Biochemist: How does a small protein grip a patch of greasy side chains ringed by charges, next to a strand whose backbone needs hydrogen bond partners? That is the problem at this site on the ribosome maturation factor RimP from Bacteroidota.

The target sequence is MISKELVNQHIEEWINNKPFFLVDLNISTDLRIAIEIESVEGNVSIDDCADLSKHVESCLNTLDADFSLDVSSAGIGQPFKVFRQYQKHLGEAVDVRLKNGQKLTGTLLNCDEEKFCLSVQRKVKPEGAKRPKLVEQQECYTHEETVSVSSKIIF

The starting minibinder is QSLRERFEELMEEAEEIVEELKERFFPDDDYRMRVSLEDDDEDDIFYVRVEVIDDDGNEVRITASNNGGYSVHRPRRRRRR

In silico complex, binder last:
Amino acid sequence: MISKELVNQHIEEWINNKPFFLVDLNISTDLRIAIEIESVEGNVSIDDCADLSKHVESCLNTLDADFSLDVSSAGIGQPFKVFRQYQKHLGEAVDVRLKNGQKLTGTLLNCDEEKFCLSVQRKVKPEGAKRPKLVEQQECYTHEETVSVSSKIIF
Amino acid sequence: QSLRERFEELMEEAEEIVEELKERFFPDDDYRMRVSLEDDDEDDIFYVRVEVIDDDGNEVRITASNNGGYSVHRPRRRRRR
Repeated sequence: MISKELVNQHIEEWINNKPFFLVDLNISTDLRIAIEIESVEGNVSIDDCADLSKHVESCLNTLDADFSLDVSSAGIGQPFKVFRQYQKHLGEAVDVRLKNGQKLTGTLLNCDEEKFCLSVQRKVKPEGAKRPKLVEQQECYTHEETVSVSSKIIF
Repeated sequence: QSLRERFEELMEEAEEIVEELKERFFPDDDYRMRVSLEDDDEDDIFYVRVEVIDDDGNEVRITASNNGGYSVHRPRRRRRR
């Protein structure tokens, strides 16, 4: 039978000695298999997706089961799903949506299992100042209070 | 940028994708291809979809987006008598 454990095993075989990591693996009850990968550095190419697709398909075709297979990569602006995506994007601009409805953009400074921290620019009016000043502040948010974090497209 | 220039750029990308992958999935030259352009008005994301099928019923659907994402889809195989 095709299981998540079996498919993951074949994905890990393909990843061995390649600069990729698994972002998501879903298998529906009617065997629609969806795999998402990302590169440790840089971007996943269409050839990478095709190569993984062919590898997994060849491994699963020895089973007497009918399935469909989708292999994809995240594009810029898609929400991060795994901790390694945060690690990949340290020092880069990210968009954050919080559960309280706030939206903010900042540079990702660090992350761990409970939280992440950003450098954000805020307009603040120091006491005695006539006009607000734009200052850079470190702000930390828990993953629990966050809806999504995604890389920001810079043009 | 004119609509013609934009269309030509996306068609060129689709052709490059197909050329890169045809030996991998379609070693014979006997296949049919359909290319379409889709957009998502809310996100300014464009998709080029390439659907290729050969005479033996092997099919691949490829999607490439202007945000750098790719998808390779292998649908269920159909049984023929």

Structural biologist: All the structures and binding outcomes here are predictions, with no measured affinities behind them. The binder's first helix lies against the target helix carrying Ile46 and Ala50, while its fourth strand pairs with the target's strand from Leu69 to Ser73.

Biochemist: In that binder strand, Gly68 grazes target Ser73 and Gly75, and Arg74 forms a salt bridge with target Glu57 and a backbone hydrogen bond with Leu69. What happens to binding with asparagine in place of Gly68 and glutamate in place of Arg74?

Structural biologist: It is predicted to get much weaker, and no reliable pose emerges. Glutamate facing target Glu57 could turn attraction into repulsion, but either mutation may be responsible.

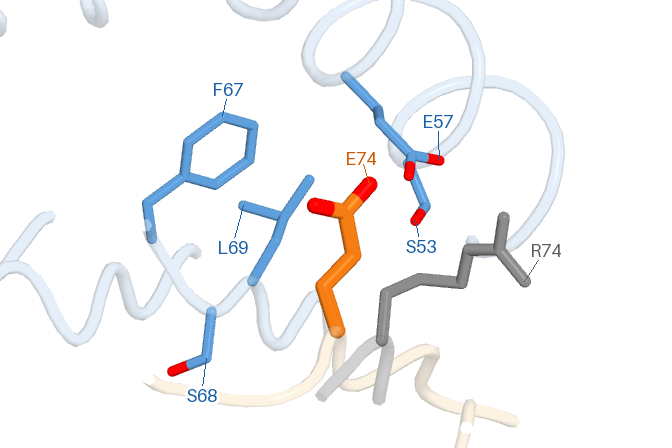
Glutamate in place of Arg74, laid onto the earlier design's pose near target Glu57 and Leu69, with the old side chain gray, the new one orange and target residues blue. Only one of the repeated predictions is pictured each time, with dashes for its possible hydrogen bonds; some don't hold up in repeat predictions, and the text doesn't count them.

Biochemist: The binder's loop residue Asn67 touches target Gly75 and hydrogen bonds to the Ile76 backbone; its Ser71 hydrogen bonds to target Asp70 and touches Ser72. What is the expected affinity change with isoleucine in place of Asn67 and valine in place of Ser71?

Structural biologist: None to speak of. Ile67 only brushes target Ile76 and Ile153, while Val71 rests against Asp70 and Ser72. Binder His73 gains a hydrogen bond to Asp70, perhaps offsetting those lost. We keep the starting design.

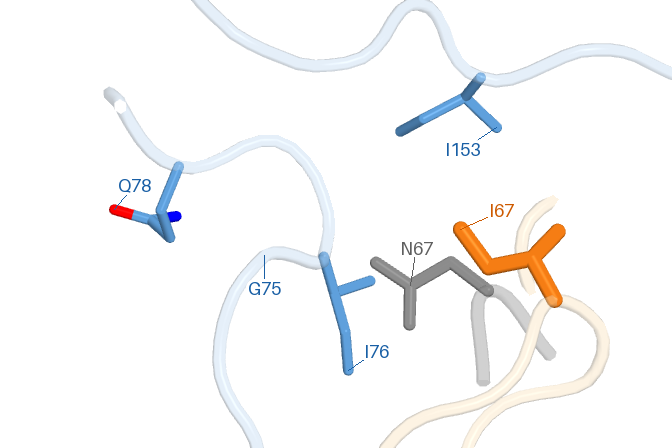
Isoleucine in place of Asn67, with target Gly75, Ile76 and Ile153.

Biochemist: Binder Val72 nestles against target Ile46, Cys49 and Ala50, and pairs its backbone with Val71. Is the design with methionine in place of Val72 worse at binding?

Structural biologist: Yes, it is predicted to be far worse, with no dependable pose. A short, branched side chain suits a strand, and the longer methionine probably cannot fit beneath the target helix.

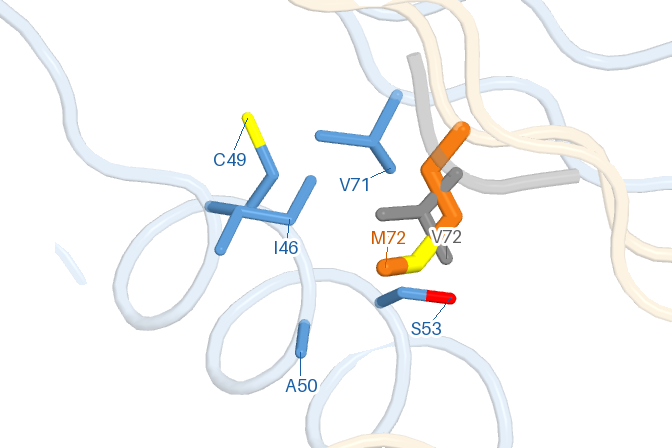
Methionine in place of Val72, with target Ile46, Cys49 and Ala50.

Biochemist: Binder Arg24, in the first helix, forms salt bridges with target Asp47 and Asp51, touches Ala50, and hydrogen bonds through its backbone to Lys54. With lysine in place of Arg24 and proline in place of Ser71, the partner of target Asp70, is the binder stronger or weaker?

Structural biologist: Much weaker in the prediction, and its placement is uncertain. Lysine keeps the charge, so I suspect proline, which lacks an amide hydrogen and distorts strands.

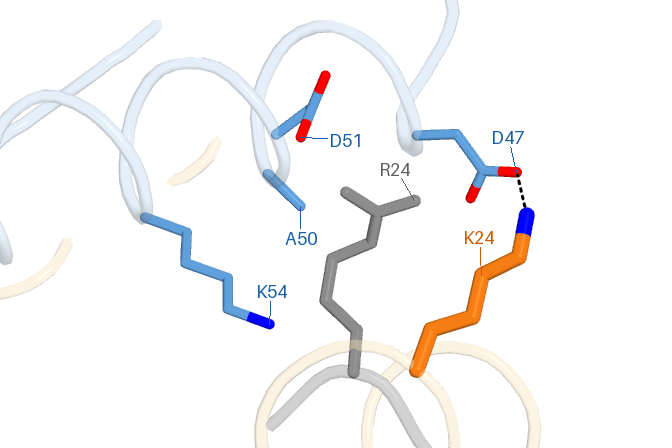
Lysine in place of Arg24, with target Asp47, Asp51 and Lys54.

Biochemist: What happens if we go with just asparagine in place of Arg24, the residue bridging those two target aspartates?

Structural biologist: Predicted binding is roughly unchanged. Asn24 hydrogen bonds to target Asp47 and Lys54 and still touches Ala50, though binder Val72 loses contact with Ile46. Neutral hydrogen bonds can apparently stand in for the salt bridges. The starting design stays.

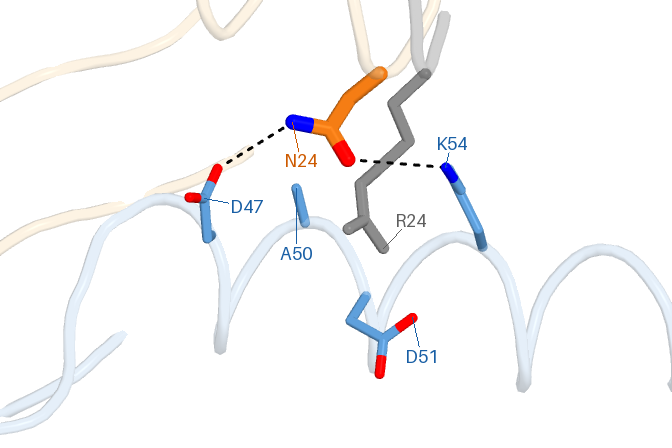
Asparagine in place of Arg24, with target Asp47, Ala50 and Lys54.

Biochemist: Back to binder Ser71 and Arg74, partners of target Asp70 and Glu57. What affinity change is expected with valine in place of Ser71 and asparagine in place of Arg74?

Structural biologist: A large decrease, without a trustworthy pose. Val71 is tolerated alongside Ile67, so suspicion falls on Asn74, which is uncharged and probably too short to reach target Glu57.

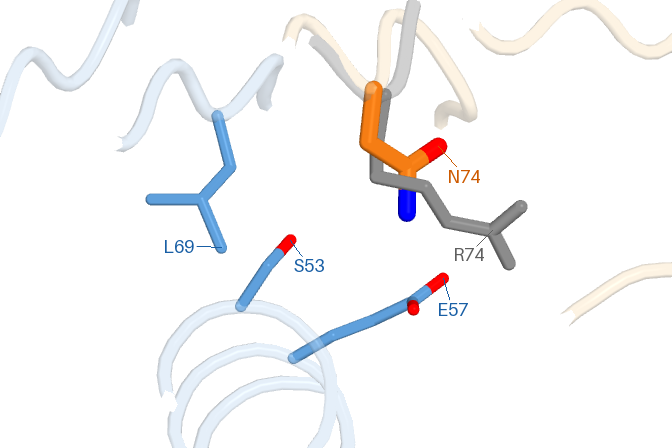
Asparagine in place of Arg74, with target Ser53, Glu57 and Leu69.

Biochemist: Arg76, in the binder's tail, forms a salt bridge with target Asp30 and hydrogen bonds to the backbones of Asp30 and Asp66. Is a design with lysine in place of both Arg76 and the aspartate-bridging Arg24 a worse binder?

Structural biologist: No, it is predicted to be better, and becomes the best design so far. Lys24 keeps both salt bridges. Lys76 loses its bridge but keeps the bond to the target's Asp30 backbone and lies along Asp66, Phe67 and Ser68. That broader contact may help, though neither lysine can take sole credit. The result also strengthens the case against Pro71.

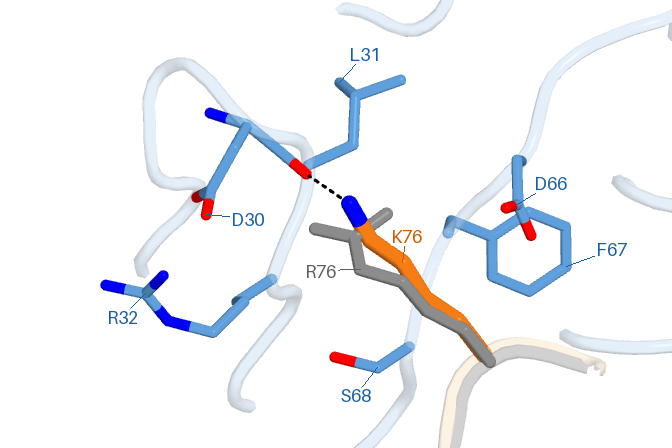
Lysine in place of Arg76, with target Asp30, Asp66, Phe67 and Ser68.

Biochemist: Binder Tyr70 leans on target Ser45 and Ile46 and pairs its backbone with Ser73, while binder Pro75 skims target Phe67 and Ser68. Is the design with glutamate in place of Tyr70 and tyrosine in place of Pro75 stronger or weaker than the best design so far?

Structural biologist: Weaker, as modelled. Glu70 keeps the pairing and the Ile46 contact, and Tyr75 hydrogen bonds to target Asp66, but binder Ser71 and Lys76 lose their bonds to Asp70 and Asp30. Those losses, or a charge beside greasy Ile46, may outweigh the gains.

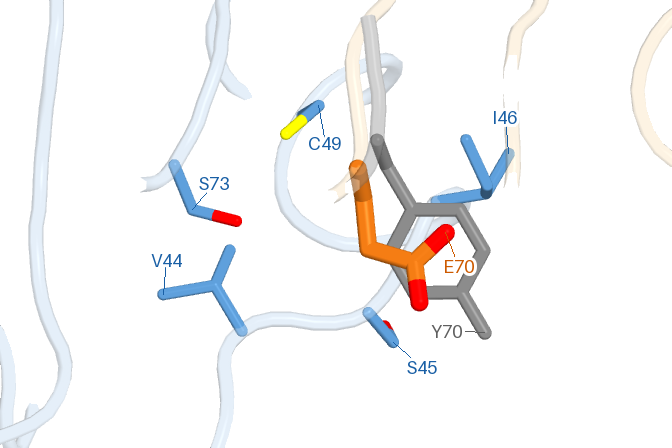
Glutamate in place of Tyr70, with target Ser45, Ile46 and Ser73.

Biochemist: Binder Gly68 makes only glancing contact, as does binder His73 along target Ser68 to Asp70. What happens with tryptophan in place of Gly68 and proline in place of His73?

Structural biologist: Predicted binding falls sharply, and no convincing pose remains. Tryptophan may find no room, and proline may disrupt the paired strand; I cannot separate the two.

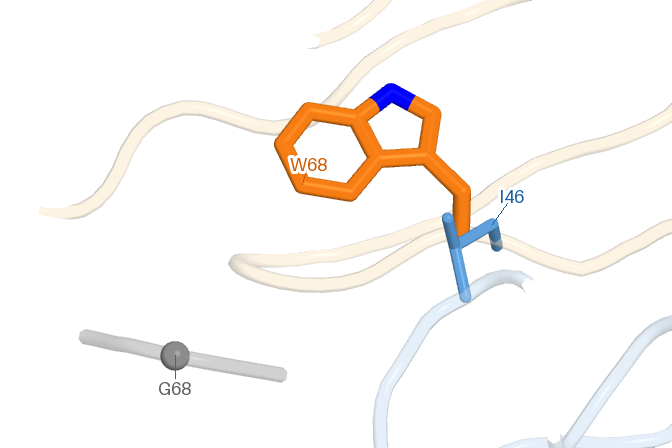
Tryptophan in place of Gly68, laid onto the earlier design's pose, with target Ile46.

Biochemist: Binder Ile17, in the first helix, touches target Ile46, as Tyr70 does. What is the expected affinity change with phenylalanine in place of Ile17 and leucine in place of Tyr70?

Structural biologist: Essentially none, so neither is kept. Phe17 makes no lasting target contact, while Leu70 still meets target Ser45 and Ile46 and pairs with Ser73. The tyrosine ring seems dispensable.

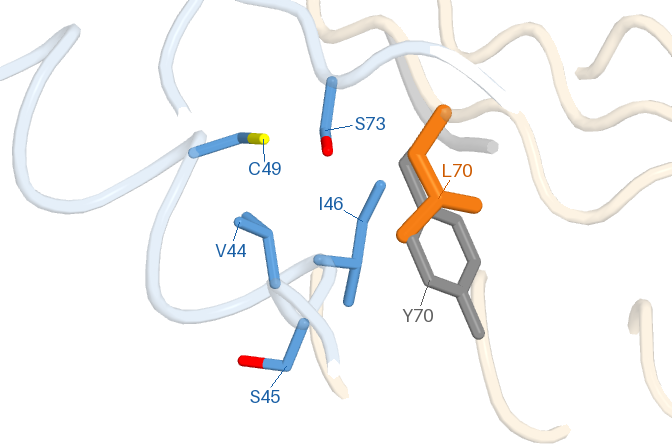
Leucine in place of Tyr70, with target Ser45, Ile46 and Ser73.

Biochemist: Take valine in place of the binder's lightly touching Gly68, and leucine in place of its Val72, which sits against target Ile46, Cys49 and Ala50. Is that worse at binding?

Structural biologist: Yes, far worse by prediction, with no settled pose. Leucine may overfill the space, as methionine seems to, though Val68 could also be to blame.

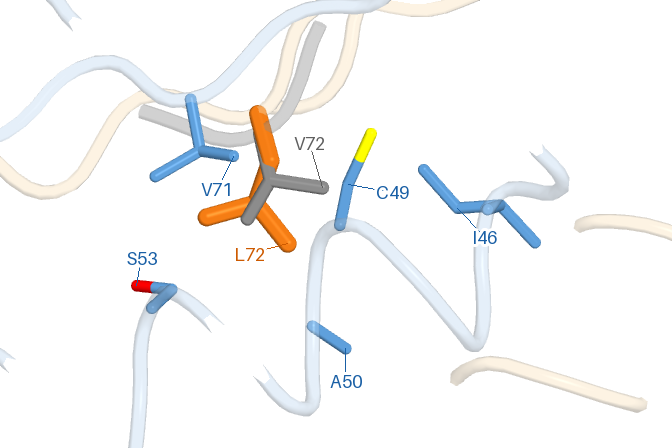
Leucine in place of Val72, with target Ile46, Cys49 and Ala50.

Biochemist: Binder Asn67 and Ser71 hydrogen bond to target Ile76 and Asp70. Is the binder stronger or weaker with tryptophan in place of Asn67 and methionine in place of Ser71?

Structural biologist: It is predicted to be much weaker, and cannot be placed reliably. Isoleucine and valine are tolerated at these positions, so bulk seems a likelier cause than lost hydrogen bonds.

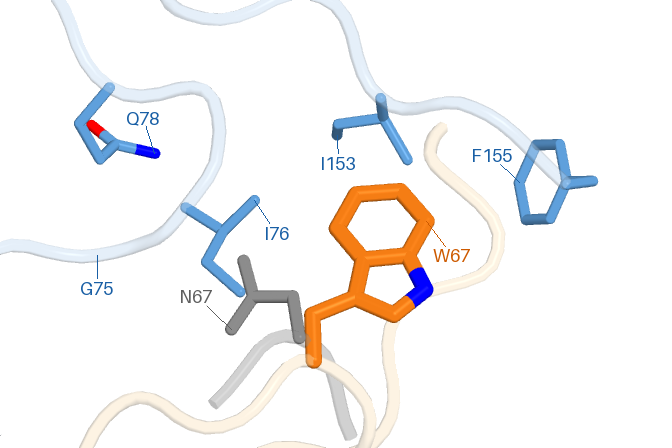
Tryptophan in place of Asn67, with target Gly75, Ile76 and Ile153.

Biochemist: Binder Glu20, in the first helix, just brushes target Ile46, and Gly68 lies near target Gly75. What happens with arginine in place of Glu20 and alanine in place of Gly68?

Structural biologist: Computed binding gets far weaker, again without a credible pose. Every design replacing Gly68 fares this way, suggesting that the binder needs glycine's small size or backbone freedom. Each carries a second mutation, though, so that remains an inference.

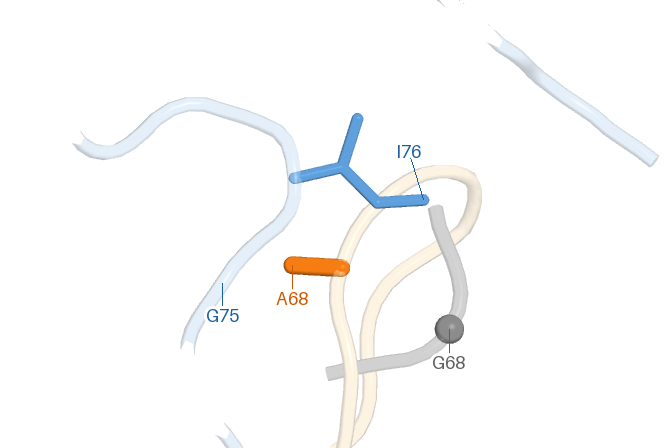
Alanine in place of Gly68, with target Gly75 and Ile76.

Biochemist: What affinity change is expected with glutamate in place of Asn67 and isoleucine in place of Arg74, the binder's links to target Ile76 and Glu57?

Structural biologist: A decrease. Glu67 touches target Ile153 but loses the bonds to Ile76. Ile74 keeps the backbone pairing with Leu69 and contacts Ser53 and Glu57, without a salt bridge. That missing charge may matter, since every design replacing Arg74 falls behind, although none isolates it.

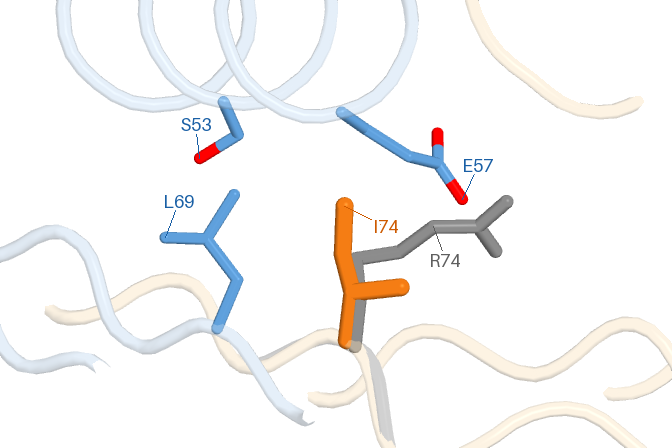
Isoleucine in place of Arg74, with target Ser53, Glu57 and Leu69.

Biochemist: Is a design with only valine in place of Tyr70, the binder residue over target Ser45 and Ile46, worse at binding?

Structural biologist: No, the prediction is better, making it the best design so far. Val70 touches target Val44 and Ile46 and keeps the Ser73 pairing. Binder Leu21 now reaches Ile46, although Lys24 loses its bridge to Asp51. A compact, strand-favoring side chain probably lets the surfaces settle together.

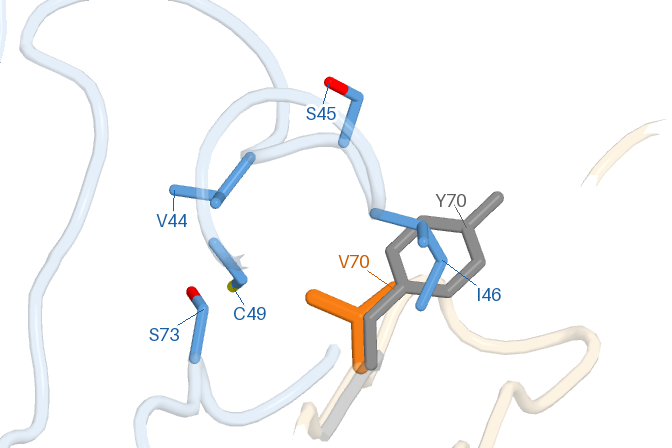
Valine in place of Tyr70, with target Val44, Ile46 and Ser73.

Biochemist: Binder Leu21 now contacts target Ile46 and Ala50, while binder Asp43, in a loop, grazes target Phe155. Is the design stronger or weaker with isoleucine in place of Leu21 and tyrosine in place of Asp43?

Structural biologist: Neither; it is predicted to be about on par, and is not kept. The new residues make no persistent target contact, so Leu21's packing seems not to be essential.

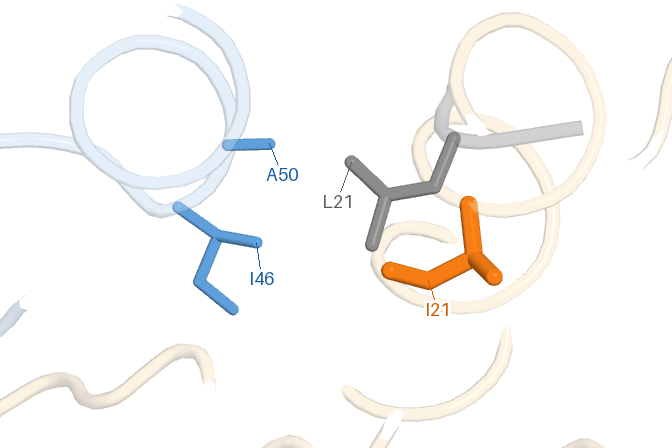
Isoleucine in place of Leu21, with target Ile46 and Ala50.

Biochemist: Binder Glu20 now sits near the like charge of target Asp47, and binder Phe25 rests on target Ala50. What happens with isoleucine in place of Glu20 and tryptophan in place of Phe25?

Structural biologist: Predicted binding improves, giving a new best design so far. Ile20 lies against target Ile46 and Asp47, while Trp25 spans Ala50, Ser53 and Lys54 and hydrogen bonds to Glu57. Binder Lys24 regains its Asp51 bridge, though Glu23 now approaches Asp47 and some contacts with Ile46 change hands. Removing one repulsion and covering more helix could both contribute.

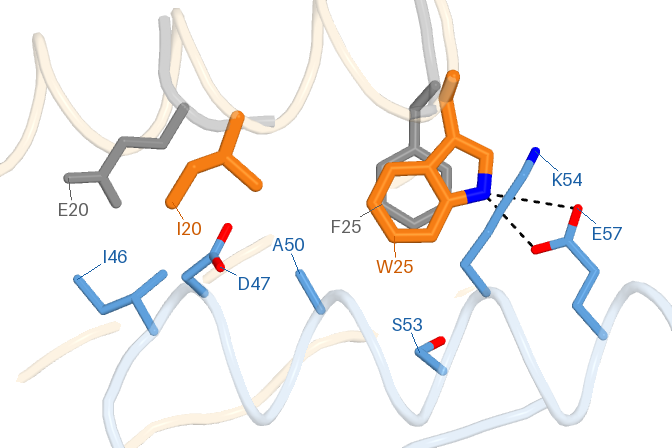
Tryptophan in place of Phe25 and isoleucine in place of Glu20, with target Ile46, Asp47, Ala50, Lys54 and Glu57.

Biochemist: Binder Ile17 touches target Ile46, whereas binder Phe46, in the second strand, has no regular target contact. What is the expected affinity change with leucine in place of each?

Structural biologist: A decrease. Leu17 still touches target Ile46, Leu46 stays clear of the target, and neighboring contacts shuffle. They don't explain the loss; the binder's own packing may suffer.

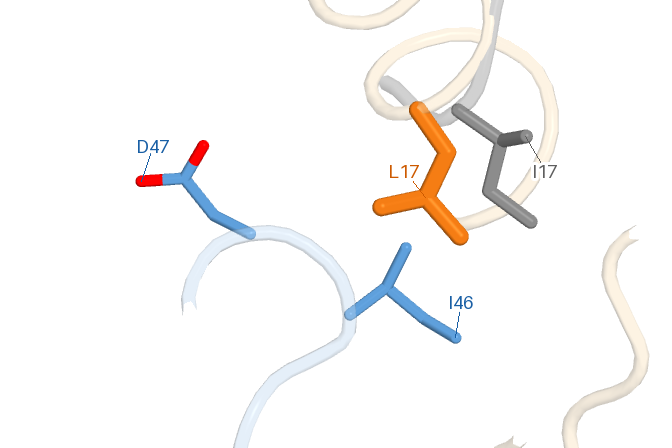
Leucine in place of Ile17, with target Ile46 and Asp47.

Biochemist: Which design is best overall?

Structural biologist: The one carrying Ile20, Lys24, Trp25, Val70 and Lys76. It is predicted to bind far better than the start, with a confidently modelled interface.

Its sequence is QSLRERFEELMEEAEEIVEILKEKWFPDDDYRMRVSLEDDDEDDIFYVRVEVIDDDGNEVRITASNNGGVSVHRPKRRRRR

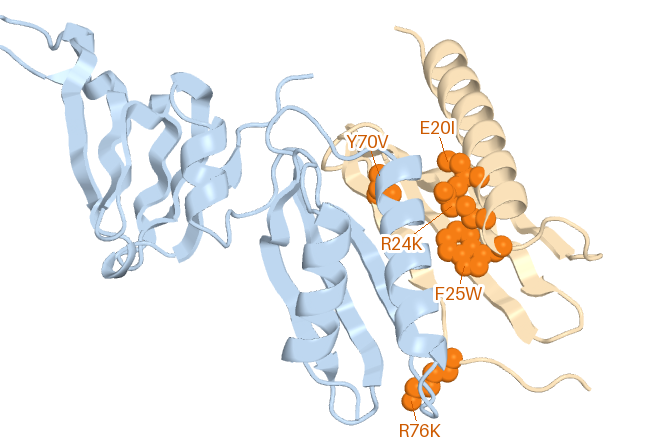
The final complex, with the target pale blue, the binder pale orange and side chains that differ from the start as orange spheres.

Biochemist: So what does this target want from a binder?

Structural biologist: The predictions favor a strand paired with target Leu69, Val71 and Ser73, with compact valines at binder positions 70 and 72 facing Ile46, Cys49 and Ala50. On the binder helix, they favor isoleucines at 17 and 20 against target Ile46, a hydrogen bond donor such as lysine at 24 beside Asp47 and Asp51, and tryptophan at 25 reaching Glu57. They also favor arginine at binder position 74 for target Glu57, lysine at 76 near Asp30, and glycine at 68.

They disfavor a longer side chain at binder position 72. Less certainly, because those mutations come in pairs, they argue against prolines within the pairing strand, bulk at 67 or 71, and acidic residues at 70 or 74.